The target was the peptidase M48 domain-containing protein from Rhodophyticola porphyridii.

Target sequence: MNAYAAQMNASLTFLYLHELAHHTLGHLESGNRTLSISREQEAAADRWAIRIMVESDLAAPAAALPMMRFLVLLGGETLEDERRSTHPLGMRRMRDSMRYAAELHRRRGDHELADETLDAMEAAEEFMP

Starting minibinder: NNRKPIPYLIPEAKKLIGEHLESLKNKINSKIDVPIKEAKVDSVEIYLYELKGIDVVEIIVKATVYFKDGSILPLVAIILSSKLGVAVAMYIDN

Computed backbone of the complex, before any changes:
Amino acid sequence: MNAYAAQMNASLTFLYLHELAHHTLGHLESGNRTLSISREQEAAADRWAIRIMVESDLAAPAAALPMMRFLVLLGGETLEDERRSTHPLGMRRMRDSMRYAAELHRRRGDHELADETLDAMEAAEEFMP
Amino acid sequence: NNRKPIPYLIPEAKKLIGEHLESLKNKINSKIDVPIKEAKVDSVEIYLYELKGIDVVEIIVKATVYFKDGSILPLVAIILSSKLGVAVAMYIDN
């Protein structure tokens, strides 16, 4: 349960910041808030969330990785599959986010954490065809 | 269907979620362009049911983020907890 609590905290923190990013970056100024968000806007929101997580020393971004695997096992009936799917597009965003997190860790001098972040991402890719 | 509400847990859940949102605001407000004034938990629903043979606790949170510039962001979070783990989703409430 404690491992799940850490994964839940990281995942909820990331998702919360991702939605704040859409608001702060002006992505919601159309009348169709969620239907008009582009892939570029999603990527920008991901990067914004990761930056805030790293700069504020919140939950480690890599701790959110196992949640993608759990979603596949339980099914997606009550969750938004496009954001958490094992579909290749979902993996691309996750990979890009972890690479950015590692870059930020290196900029802060946290080279071991950067390596651990990339190692966790590579391990997660092995479980996701 | 056979979703069983668990209302006696709601007051404590609202308190804990509200405290967590306040803690996040305090940690991030200096790092974001438009600071948060308040993140308010509007409602929490908690249900127990069986999904594909597994007992699941579902928590549905509606919250509103009020920003210091007067703008708002309404959110829904869904948390599913089971013996297999936890799944989460979040989206903007229309």
């Amino acid at each position: 349960m404690n491992a799940y609590a850490a994964q839940m905290n990281a995942s909820l923190t990331f998702l919360y910041l991702h939605e704040l990013a859409h608001h702060t970056l002006g992505h919601l100024e159309s009348g169709n808030r969620t239907l008009s968000i582009s892939r570029e806007q999603e990527a920008a929101a991901d990067r914004w969330a990761i930056r805030i997580m790293v700069e504020s020393d919140l939950a480690a971004p890599a701790a959110a990785l196992p949640m993608m695997r759990f979603l596949v096992l339980l099914g997606g009936e009550t969750l938004e599959d496009e954001r958490r799917s094992t579909h290749p597009l979902g993996m691309r965003r996750m990979r890009d986010s972890m690479r950015y997190a590692a870059e930020l860790h290196r900029r802060r001098g946290d080279h071991e954490l950067a390596d651990e972040t990339l190692d966790a991402m590579e391990a997660a890719e092995e479980f996701m065809p | 269907n056979n979703r069983k509400p668990i209302p006696y847990l709601i007051p404590e859940a609202k308190k804990l979620i509200g405290e967590h949102l306040e803690s996040l605001k305090n940690k991030i407000n200096s790092k974001i362009d438009v600071p948060i004034k308040e993140a308010k938990v509007d409602s929490v629903e908690i249900y127990l049911y069986e999904l594909k043979g597994i007992d699941v606790v579902e928590i549905i949170v509606k919250a509103t983020v009020y920003f210091k510039d007067g703008s708002i962001l309404p959110l829904v979070a869904i948390i599913l907890s089971s013996k297999l783990g936890v799944a989460v989703a979040m989206y903007i409430d229309n």

All structures and effects on binding were computed rather than measured, reflecting how a structure prediction model judged the interface.

The first variant made the binder changes A87Y and N94D. A87, on strand 4, lay against target F70, and the terminal N94 grazed target T34. Predicted affinity for the target was about the same, so the starting design stayed. Y87 reached target L71 as well as F70, but binder A89 lost target L79, possibly cancelling the gain.

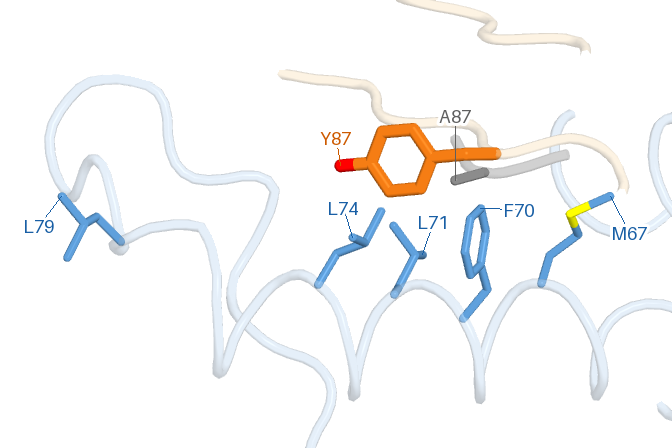
A87Y with target F70 and L71; old side chains are gray, new ones orange and target residues blue. The close-ups each come from a single predicted structure, whose polar contacts are dashed; some don't hold up in repeat predictions, and the text doesn't count them.

Next came I79V and M90R. I79, on strand 3, touched target L12, while M90, on strand 4, covered target L15, Y16 and E19. As a result of the pair, some predicted affinity was lost, and neither was kept. V79 still met L12, but R90 gave up all three contacts, suggesting that arginine suited this partly nonpolar site poorly despite the nearby glutamate.

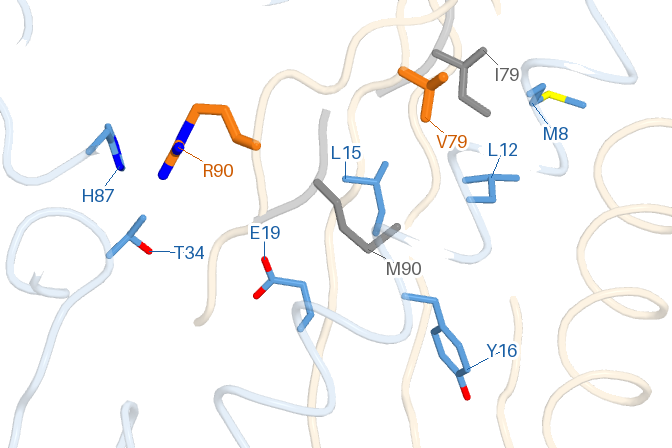
M90R and I79V with target L12, L15, Y16 and E19.

H20F and S81D replaced a helix histidine hydrogen-bonded to target N9 and a strand 3 serine with no steady partner. This variant's predicted affinity increased, making it the best design so far. F20 settled against target L12, D81 hydrogen-bonded to target Y4, and binder L24 gained target T13. The nonpolar burial, the new bond or both may have helped.

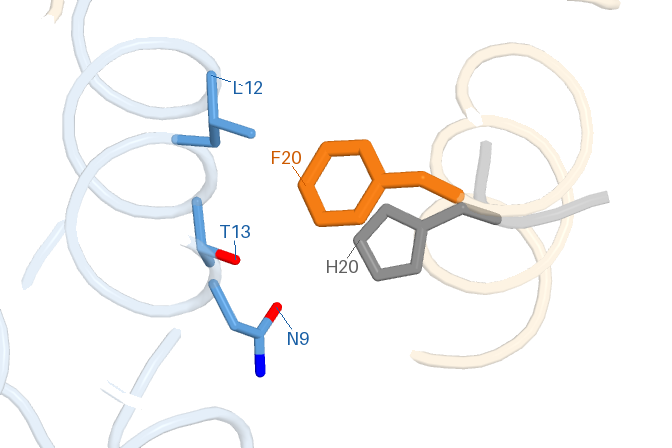
H20F with target N9, L12 and T13.

On that background, I36M and N94V changed two loop residues: I36 skimmed target Y16 and L20, and N94 now hydrogen-bonded to target T34. Modelled affinity held roughly level, and neither change was kept. M36 rested on target L20 and V94 on target R33, perhaps only compensating for the lost hydrogen bond.

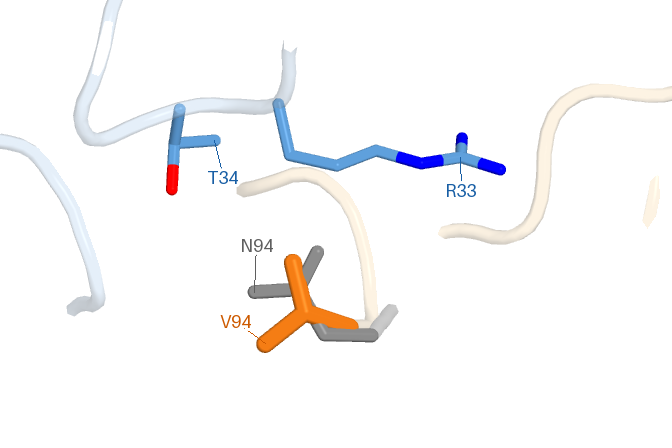
N94V with target R33 and T34.

F20E and K31Q replaced the ring on target L12 and a loop lysine hydrogen-bonded to the backbone of target E55. The changes cost predicted affinity and were dropped. E20 only brushed target N9, Q31 made glancing contacts, and binder L24 lost target T13. A carboxylate was probably a poor cover for leucine, though the missing backbone bond could also have mattered.

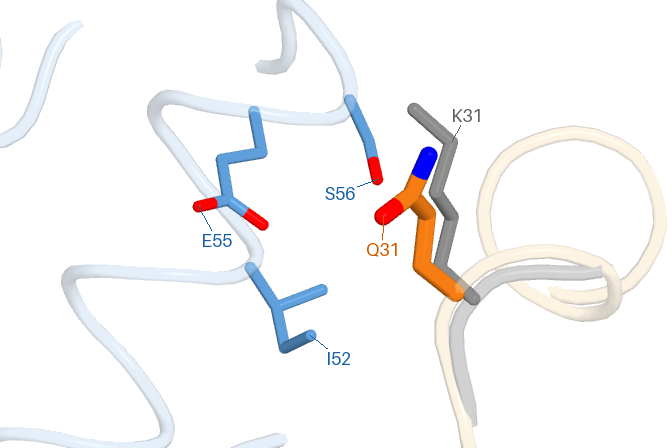
K31Q with target I52, E55 and S56.

I28V shortened a helix residue touching target I52, while F67M replaced a strand 2 ring lying on target L20 and H23. The variant's expected affinity was essentially maintained, and the best design so far stood. V28 met target I52 and L58, and M67 kept both of the ring's partners, suggesting that either site could accept another hydrophobic shape.

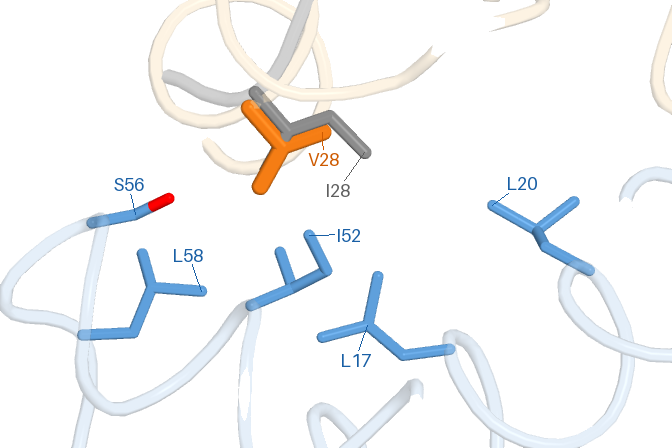
I28V with target I52 and L58.

A13V, in the helix, and V61I, on strand 2, enlarged two residues with no steady target contact. Predicted affinity improved, and both changes joined the best design so far. Neither new residue engaged the target, but binder V88 shifted from target L12 toward M8 and M67, and binder A89 gained target L71. Altered packing within the binder may have adjusted its sheet, though direct contacts did not explain the gain.

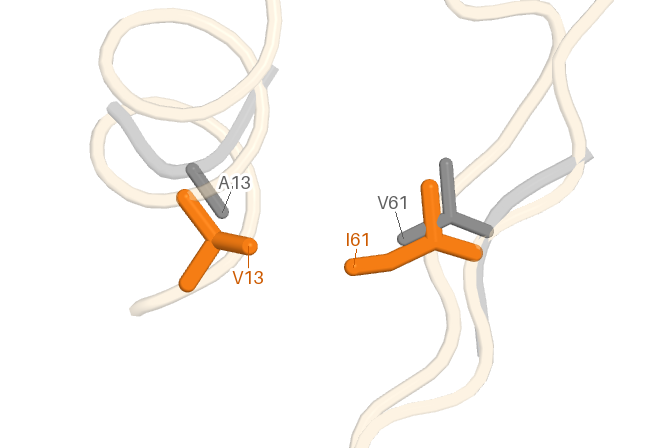
A13V and V61I, with no target residue close enough to draw.

I79M and V88F followed. I79 now lay on target M8, and V88, on strand 4, sat among target M8, L15 and M67. Some computed affinity was lost as a result, and the pair was discarded. M79 kept M8 and F88 added target S11 and L12, but binder A89 lost target L71. The ring may have been too bulky for the strand to seat well, although its effect was not isolated.

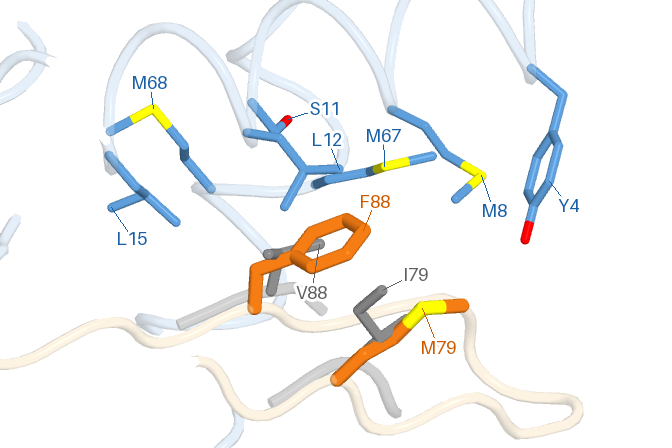
V88F and I79M with target M8, S11, L12, L15 and M67.

F67I and L75K replaced the ring on target L20 and H23 and a strand 3 leucine on target Y16 and E19. This variant's predicted affinity decreased sharply, and it was set aside. K75 formed a salt bridge with E19 but left Y16, I67 scarcely reached the ring's former partners, and binder S71 lost its hydrogen bond to target H23. The charge pair apparently could not repay the lost hydrophobic packing.

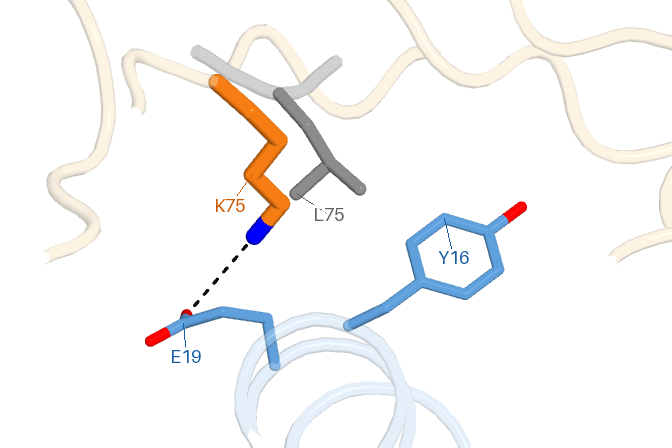
L75K with target Y16 and E19.

In the I28M and V86T variant, the outgoing isoleucine had touched target I52 and L58, and the strand 4 valine target Y4 and M67. Modelled affinity was little changed, and neither was adopted. M28 also reached target L17 and T86 kept both partners, while binder L84 lost target F70. Threonine's resemblance to valine in shape probably made it tolerable.

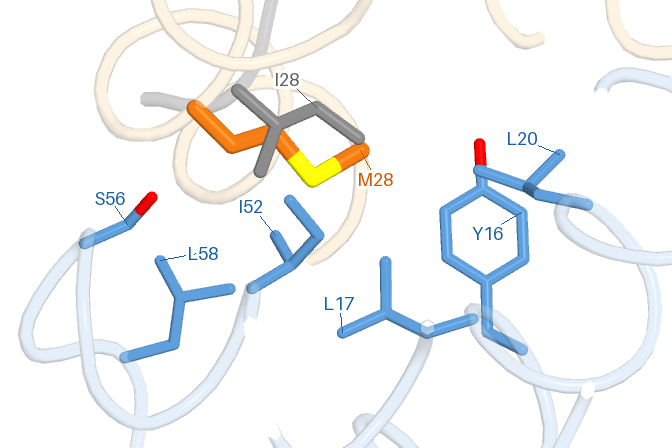
I28M with target L17, I52 and L58.

I36F and G85F put rings at two lightly engaged positions, I36 near target Y16 and L20, and G85, on strand 4, near target F70. Predicted affinity was neither clearly gained nor lost, so the best design so far remained. F36 only grazed Y16. F85 lay on target F70 and L74, but binder L84 and A87 lost target F70 and L71 respectively, suggesting that packing was merely redistributed.

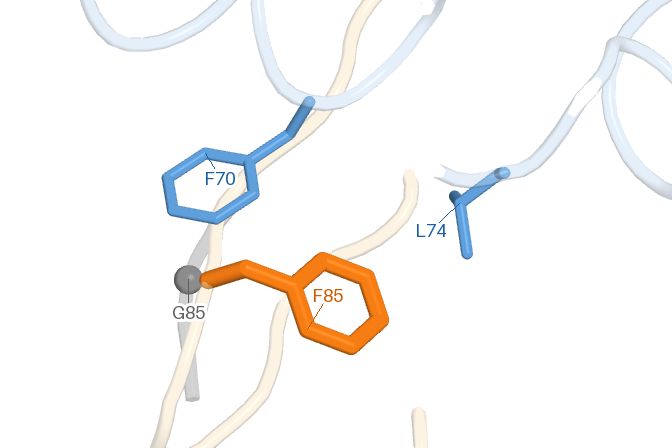
G85F with target F70 and L74.

I32Y and P74Y changed a loop residue resting on target W48 and a strand 3 proline without a steady partner. The variant's computed affinity was roughly maintained, and it was not carried forward. Y32 traded W48 for target I52 and hydrogen bonds to target E55 and S56, while Y74 stayed unengaged. The new bonds may have offered little over bonds to water.

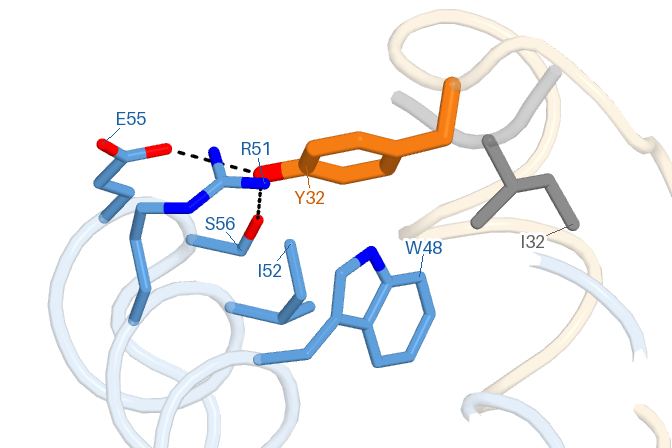
I32Y with target W48, I52, E55 and S56.

L75I and I92L each swapped a side chain for its isomer. L75 had touched target Y16 and E19, and I92, on strand 4, target L28 and T34. Predicted affinity stayed about level, and neither change was kept. I75 retained only Y16, while L92 met E19 and L28. Keeping nonpolar cover on Y16 plausibly made the exchange harmless.

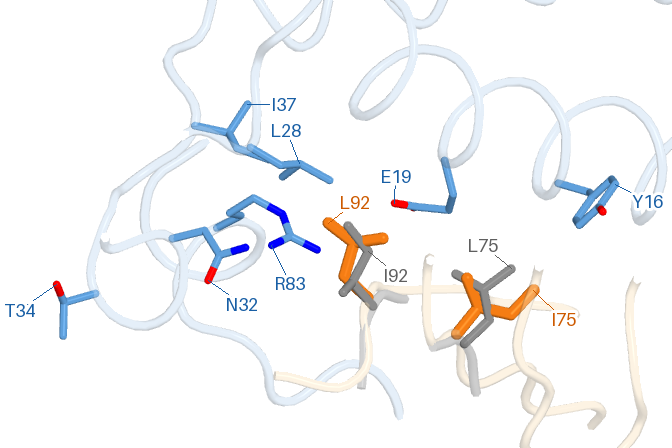
I92L and L75I with target Y16, E19, L28 and T34.

I79V returned alongside A87V, at positions that touched target M8 and target F70 and L71 respectively. Together they cost predicted affinity and were dropped. V87 kept its partners, but V79 hardly reached M8, binder V88 slid from M8 to target L12, and binder A89 lost L71. Shortening residue 79 may have loosened this patch, though branching at 87 could also have contributed.

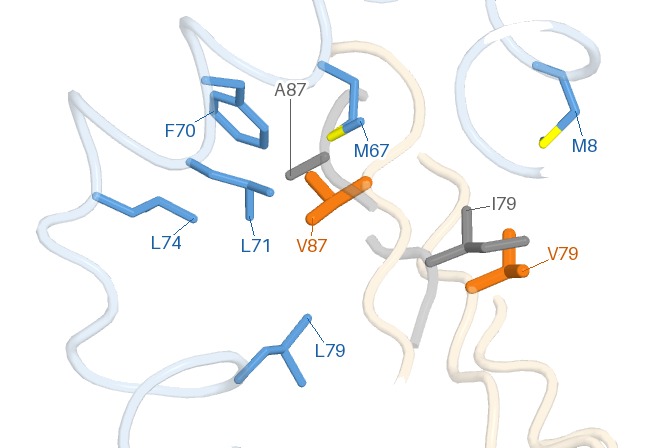
A87V and I79V with target M8, F70 and L71.

I36T and A39P altered the loop isoleucine skimming target Y16 and L20 and a strand 1 alanine just reaching Y16. This variant's expected affinity decreased greatly, and it was discarded. T36 now lay on target L25 and P39 near target T24, pointing to a shifted pose. Proline, which lacks a backbone NH, may have disturbed the strand, or threonine the loop's hydrophobic packing.

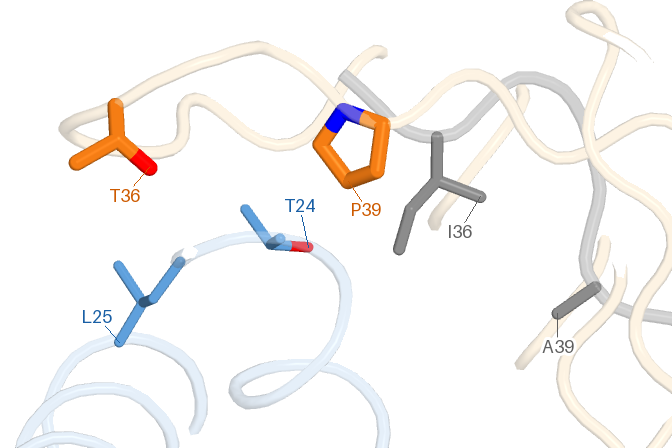
I36T and A39P with target T24 and L25, the old binder overlaid on the new pose.

L75W and M90H replaced two residues that shared target Y16 and E19, with M90 also touching target L15. Predicted affinity worsened, and neither was kept. W75 retained both partners, while H90 hydrogen-bonded to E19 but left L15 and Y16. As with M90R, binder I92 lost target L28. A polar bond seemed a poor replacement for methionine's packing, although tryptophan's bulk may have shared the blame.

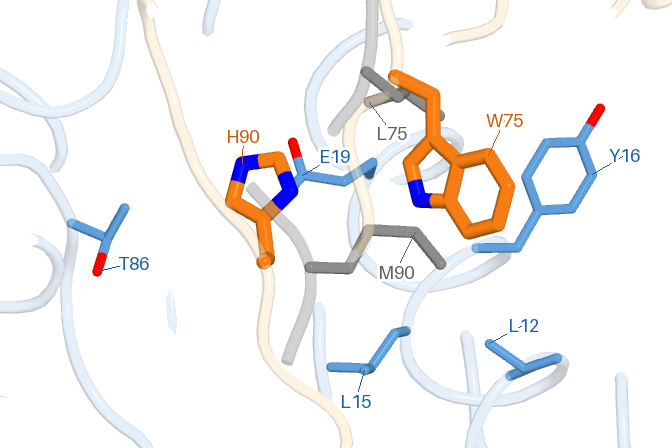
M90H and L75W with target L15, Y16 and E19.

I72N, on strand 3, and Y91R, on strand 4, changed residues that only brushed target H23 and E19 respectively. Modelled affinity was neither appreciably gained nor lost, and the best design so far stood. Both new side chains remained as marginal as the old ones, probably explaining why added polarity mattered little.

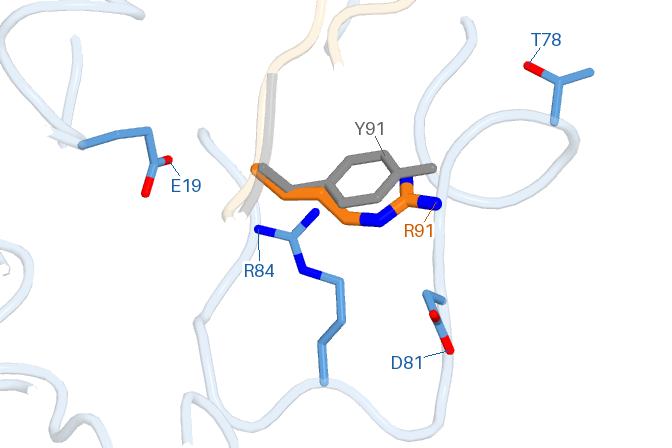
Y91R with target E19, T78, D81 and R84.

The best design overall carried A13V, H20F, V61I and S81D. Its interface was confidently modelled, and it was predicted to bind better than the start.

Final sequence: NNRKPIPYLIPEVKKLIGEFLESLKNKINSKIDVPIKEAKVDSVEIYLYELKGIDVVEIIIKATVYFKDGSILPLVAIILDSKLGVAVAMYIDN

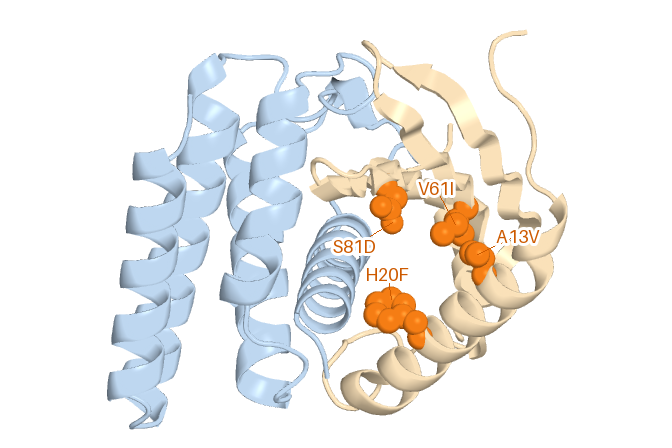
The final complex, with the target pale blue, the binder pale orange and changed side chains as orange spheres.

The predictions favored hydrophobic cover along the target helix bearing L12, Y16 and L20, supplied by binder F20, L21, L24, V65, F67, L73, L75 and M90. They tolerated methionine at binder position 67 and isoleucine at 75. Binder I79 and V88 suited the patch around target M8, while medium nonpolar residues at binder 28 suited target I52 and L58. Hydrogen bonds from binder S71, D81 and N94 to target H23, Y4 and T34 flanked this packing, and the slightly larger V13 and I61 helped as a pair from outside the interface.

The predictions argued against trading packing on target Y16 for polar contacts with target E19. They also disfavored variants with glutamate at binder 20, isoleucine at 67, lysine or tryptophan at 75, a replacement for I79 or M90, phenylalanine at 88, or I36T with A39P. Because changes came in pairs, each single-position preference remained an inference.